# Substitutions in a minibinder against a DUF1801 domain-containing protein

The target was a DUF1801 domain-containing protein from an unclassified *Cellulomonas*.

Target sequence: MAENVEEYLETFEPDVQGILQSVRLAIHRGVPGASEEIHEGVPAILLGDRCAFHFGGTAHDVRLSPVPHFDGPLEADVSRYRADDDAVCFLYTEDVPYELIQHLASAIGAQHLETQQPTV

Starting binder sequence: SEEEKKREGKRLVREMIKVLERVIKENPEFRVLAKRVVNFGKRFLRKGGSVKGVVIVVRNFAKMLYDDNKEAAERLLELADELAAV

Modelled complex:
Amino acid sequence: MAENVEEYLETFEPDVQGILQSVRLAIHRGVPGASEEIHEGVPAILLGDRCAFHFGGTAHDVRLSPVPHFDGPLEADVSRYRADDDAVCFLYTEDVPYELIQHLASAIGAQHLETQQPTV
Amino acid sequence: SEEEKKREGKRLVREMIKVLERVIKENPEFRVLAKRVVNFGKRFLRKGGSVKGVVIVVRNFAKMLYDDNKEAAERLLELADELAAV
């Protein structure tokens, strides 16, 4: 099993590795200061000690999960990419929208930080 | 020839790495992102791989860099266009 994100990405076909590295760049750009770990075989993006979301590749697409529902225009932009279980999927055979992924990661990170401060 | 294309692709990736290493020095805030692109390019040089993959990664990094180092970003985009044409 891959022990880190770099090893994980190296397991994919060469063209897919480039796509996944670009997704990883977009995520890190959107959530500067986040860390990466492998959780249950997939890359996890962490804010402090808590996992905000995961990303990973399948045979056909890259997936981010969980992606919460947003208020406003970001939700309109992301809705066509939504799949089951709060996942968002981008087919390798289409133009992957890296700028949207950057904004998505930023919004997830922001919303995750808001929920890290429980009112209890 | 196929060997000339492979040699030209590697030359272009080496030029990209030189630009990226300058970015690391000039824009320390991009150090983590730029080092990941350098490492991907170095793997291409040593193991081969996908020209398309390198082009995608470099173009996306250049777009992120553009407002902070326009000269380097434009150079990376030029190199990516040349690489895509190989």

All structures and binding changes below were computed, and none was measured.

## 1. S50T

Predicted affinity after S50T was sharply reduced. The binder's Ser50, in a loop, had rested against target Pro14 and Asp15 and hydrogen-bonded to the aspartate. Threonine kept the bond but lost the packing, so its extra methyl group may have prevented a close fit.

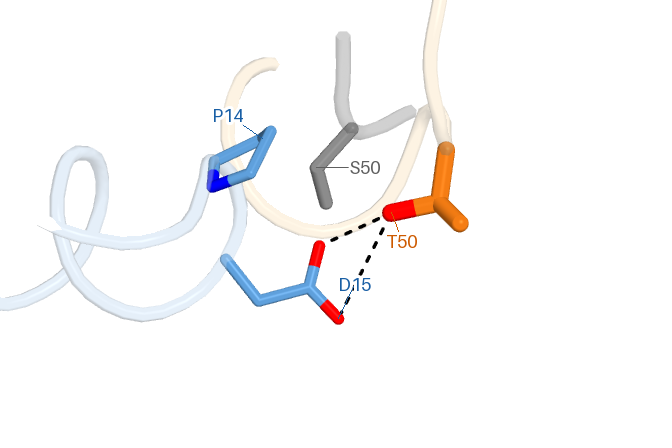
S50T beside target Pro14 and Asp15, with the old side chain gray, the new one orange and target residues blue. The close-ups each come from a single predicted structure, whose polar contacts are dashed; the text goes by what most predictions agree on, which may be fewer bonds.

## 2. M64I

The predicted outcome of M64I was a loss of binding. From the binder's third helix, Met64 had reached target Leu25, Ala26 and Arg29. Isoleucine missed Ala26, and binder Phe30 came away from Arg29. A long, flexible side chain probably suited this patch better than a short, branched one.

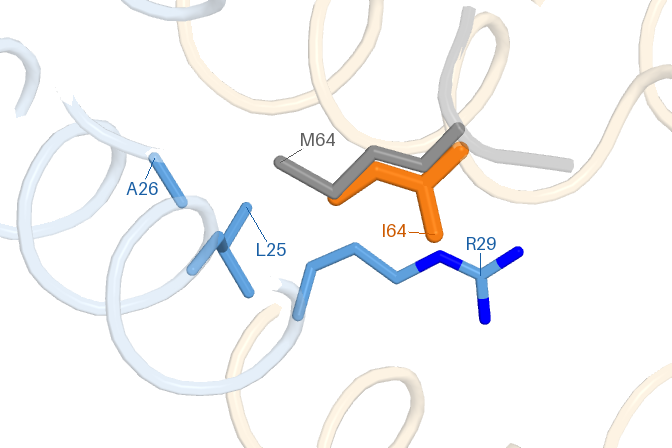
M64I with target Leu25, Ala26 and Arg29.

## 3. F30V

With F30V, the modelled interaction suffered badly. Phe30, in a binder loop, had lain against target Arg29, which valine only grazed. An aromatic ring offers arginine a broad, flat face, and valine was probably too small to replace it.

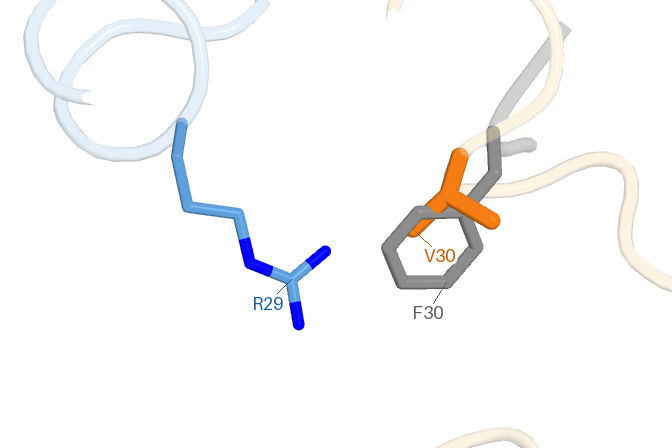
F30V with target Arg29.

## 4. K52N

K52N was predicted to be strongly destabilizing for binding. At this site in the binder's third helix, lysine and asparagine both made only glancing contact with target Asp15. Losing a positive charge near the aspartate may have mattered, but the contacts did not explain so large a drop.

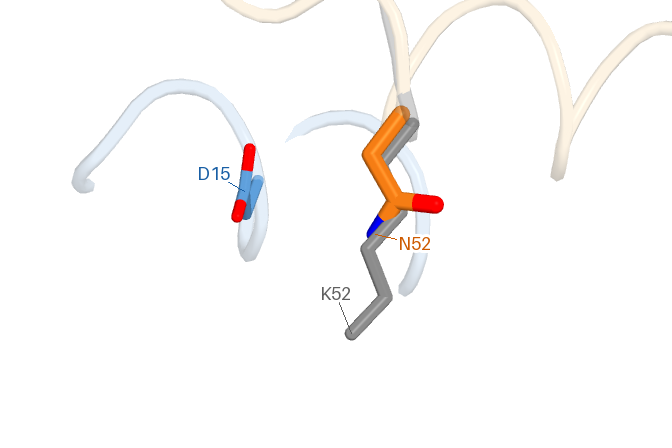
K52N with target Asp15.

## 5. F61W

According to the prediction, the F61W mutant bound far worse than the incumbent, still the starting design. Phe61, in the binder's third helix, had made no steady target contact, whereas tryptophan reached target Leu25. However, binder Ser50 lost its hold on target Asp15, and binder Ile56 traded target Tyr98 for Ile19. The larger ring may have shifted how the binder sat.

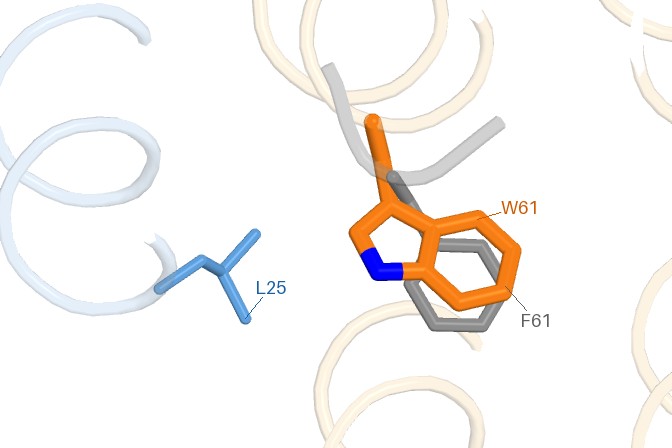
F61W with target Leu25.

## 6. G9E

The predicted effect of G9E on binding was favorable, and this mutant became the incumbent. Neither residue at this position in the binder's first helix touched the target consistently, so the contacts gave no explanation. Glutamate favors helices more than glycine does and may have steadied the fold.

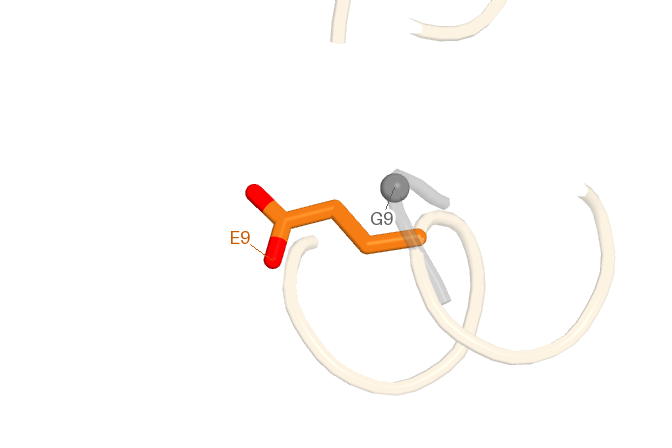
G9E, with no target residue close enough to be drawn.

## 7. F30E

Computed affinity fell steeply after F30E. Glutamate replaced the binder ring's packing against target Arg29 with a salt bridge. Exposed charge pairs often gain little, because both partners must shed water. Together with the valine mutant, this suggested that the ring offered something that neither a small hydrophobic group nor an opposite charge could supply.

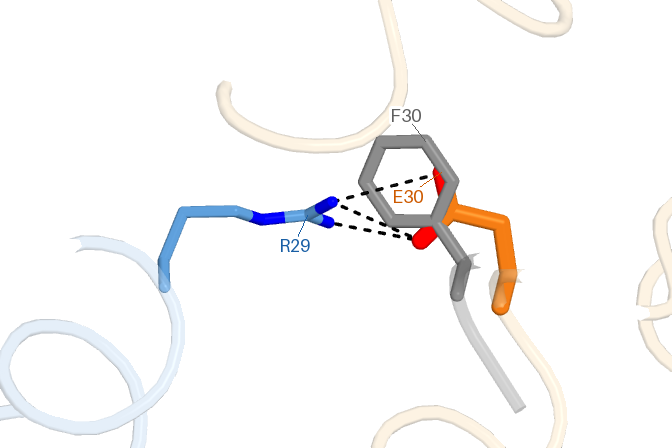
F30E with target Arg29.

## 8. F40L

F40L produced no real change in predicted binding, and the incumbent stayed. Phe40, in the binder's second helix, had covered target Gln17, Gly18 and Gln21, while leucine merely brushed Gln21. Binder Ser50 lost its hydrogen bond to target Asp15, but other shifts, including a salt bridge from binder Lys47 to target Glu10, may have compensated.

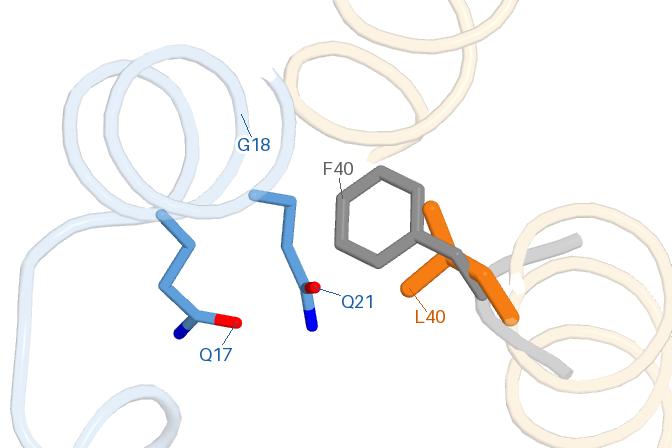
F40L with target Gln17, Gly18 and Gln21.

## 9. F40Y

The modelled interaction was essentially unaffected by F40Y, which was not kept. Tyrosine retained the packing against target Gln21 but not against Gln17 or Gly18. Those contacts thus seemed dispensable when the binder still had a bulky side chain here.

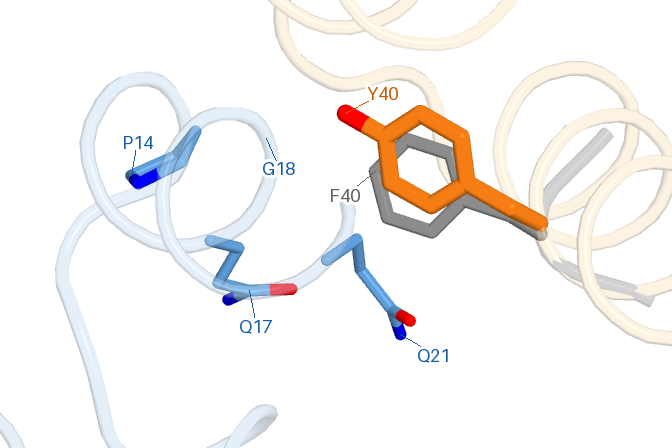
F40Y with target Pro14, Gln17, Gly18 and Gln21.

## 10. F40N

The prediction for F40N was destabilized binding. Asparagine only skimmed target Gln17 and Gln21. Binder Arg43 also lost its salt bridge to target Glu6, and binder Ser50 let go of target Asp15. Since leucine and tyrosine were tolerated, the position apparently needed nonpolar bulk more than a particular ring.

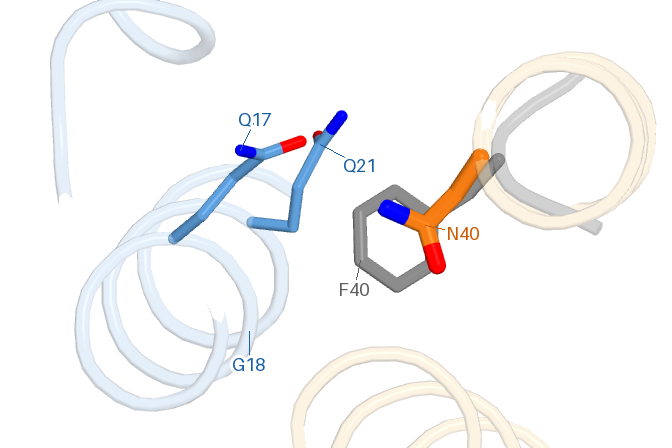
F40N with target Gln17, Gly18 and Gln21.

## 11. G49A

The G49A mutant was predicted to bind much worse than the incumbent. Alanine, like the glycine in this binder loop, hardly met target Pro14, yet farther away binder Met64 lost target Arg29. Glycine allows backbone angles that other residues resist, so even a methyl group may have strained the loop.

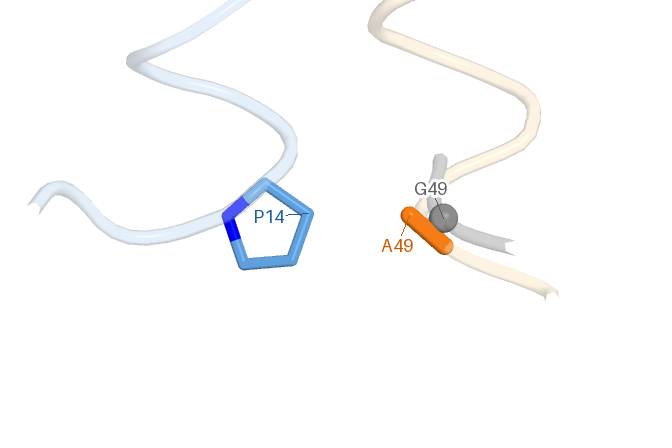
G49A with target Pro14.

## 12. G49W

The computed effect of G49W on binding was severely detrimental. Unlike glycine, tryptophan settled against target Pro14 and Gln17, but binder Ser50 stopped packing against target Asp15 and binder Met64 again lost target Arg29. Similar losses with small and large side chains pointed to a backbone that needed glycine.

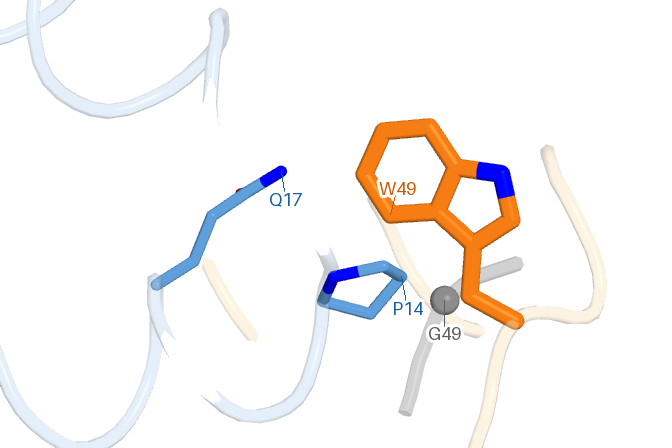
G49W with target Pro14 and Gln17.

## 13. R43E

After R43E, predicted affinity was greatly reduced. Arg43, in the binder's second helix, had formed salt bridges with target Glu6 and Glu10. Glutamate removed them and put a negative charge beside Glu10, probably turning attraction into repulsion. Binder Ser50 also disengaged from target Asp15.

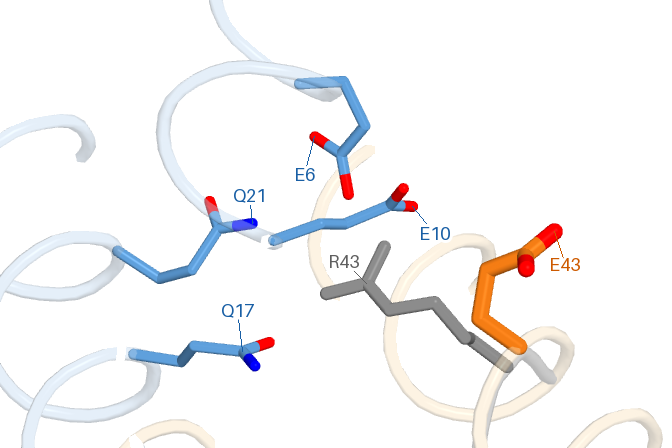
R43E with target Glu6, Glu10, Gln17 and Gln21.

## 14. V57L

The outcome of V57L was a predicted gain in binding, and it joined G9E in the incumbent. Val57, in the binder's third helix, had contacted target Gly18, whereas leucine lay against Gln21, Ser22 and Leu25. Binder Val32, Arg36 and Ile56 gained packing on target His28, Leu25 and Ile19, respectively, while binder Phe30 left target Arg29 and binder Val37 left target Leu25. Removing valine's branch next to the backbone may have let the helices settle differently.

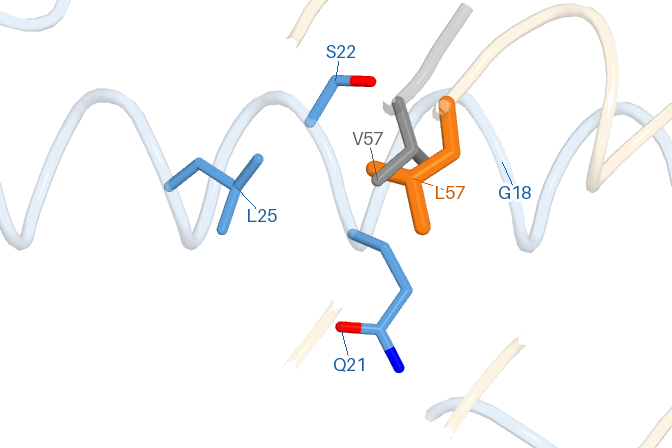
V57L with target Gly18, Gln21, Ser22 and Leu25.

## 15. I56L

The predicted interaction was little affected by I56L, so isoleucine stayed. In the binder's third helix, Ile56 had rested on target Asp15, Gly18 and Ile19, while leucine met Ile19, Ser22 and Tyr98. These similarly sized hydrophobic residues seemed to exchange one adequate fit for another.

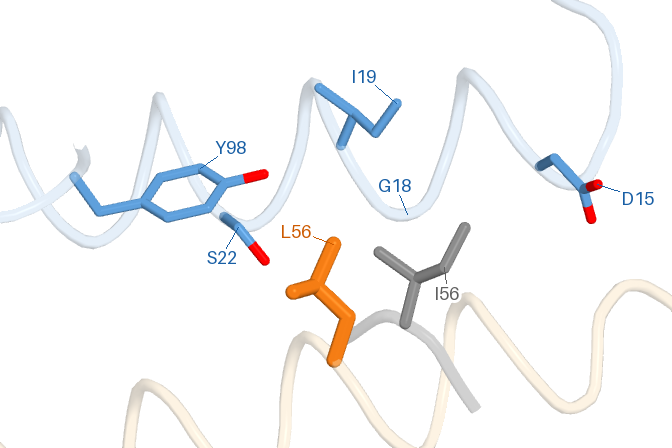
I56L with target Asp15, Gly18, Ile19, Ser22 and Tyr98.

## 16. L57S

L57S was predicted to be neutral for binding and was not adopted. Serine kept leucine's contact with target Gln21 but lost Ser22 and Leu25. New hydrogen bonds involving the backbone, from binder Arg36 to target Gln21 and binder Gly53 to target Pro14, may have compensated. Leucine's bulk was therefore not essential, and its advantage over valine may have owed more to shape.

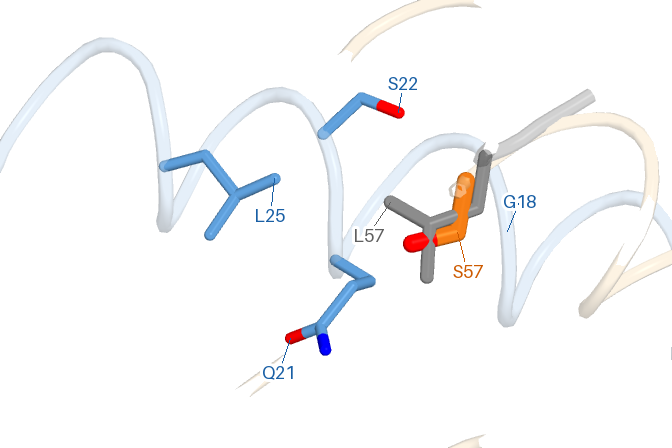
L57S with target Gly18, Gln21, Ser22 and Leu25.

## The final design

The best design carried G9E and V57L. It had a confidently modelled interface and was predicted to bind far better than the starting design.

Final binder sequence: SEEEKKREEKRLVREMIKVLERVIKENPEFRVLAKRVVNFGKRFLRKGGSVKGVVILVRNFAKMLYDDNKEAAERLLELADELAAV

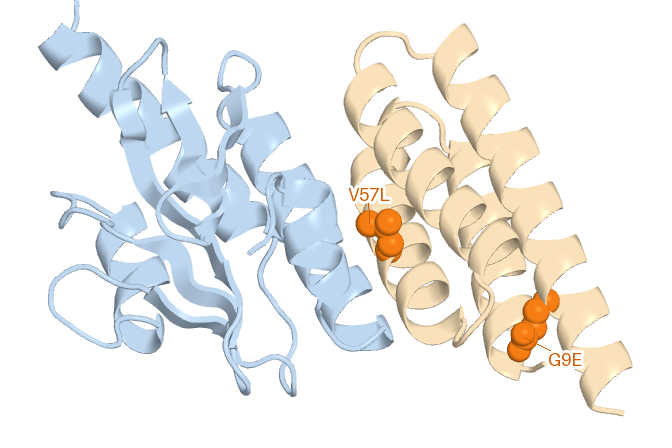
The final complex, with the target pale blue, the binder pale orange and the side chains that differ from the start as orange spheres.

## What the predictions favored

The predictions favored covering the target's helical face from Pro14 to Arg29 with mostly hydrophobic side chains. Binder Leu33, Leu57, Phe61 and Met64 gathered around target Leu25, with flexible methionine preferred to isoleucine at 64. Binder position 56 accepted isoleucine or leucine against target Ile19. Position 57 did best with leucine or serine, and position 40, near target Gln21, needed phenylalanine, tyrosine or leucine.

Charge also appeared to matter, with binder Arg43 facing target Glu6 and Glu10, and binder Lys52 near target Asp15. The binder loop beside target Pro14 did best with Gly49 and Ser50. Binder Phe30 outperformed both replacements, although its contact with target Arg29 was absent from the final model. Away from the interface, glutamate was preferred to glycine at binder position 9.

The choices to avoid in the binder were a negative charge at 43, extra bulk at 49, 50 or 61, asparagine at 40 or 52, and valine or glutamate at 30. A new contact was not enough to improve predicted binding, especially when it came at the expense of others.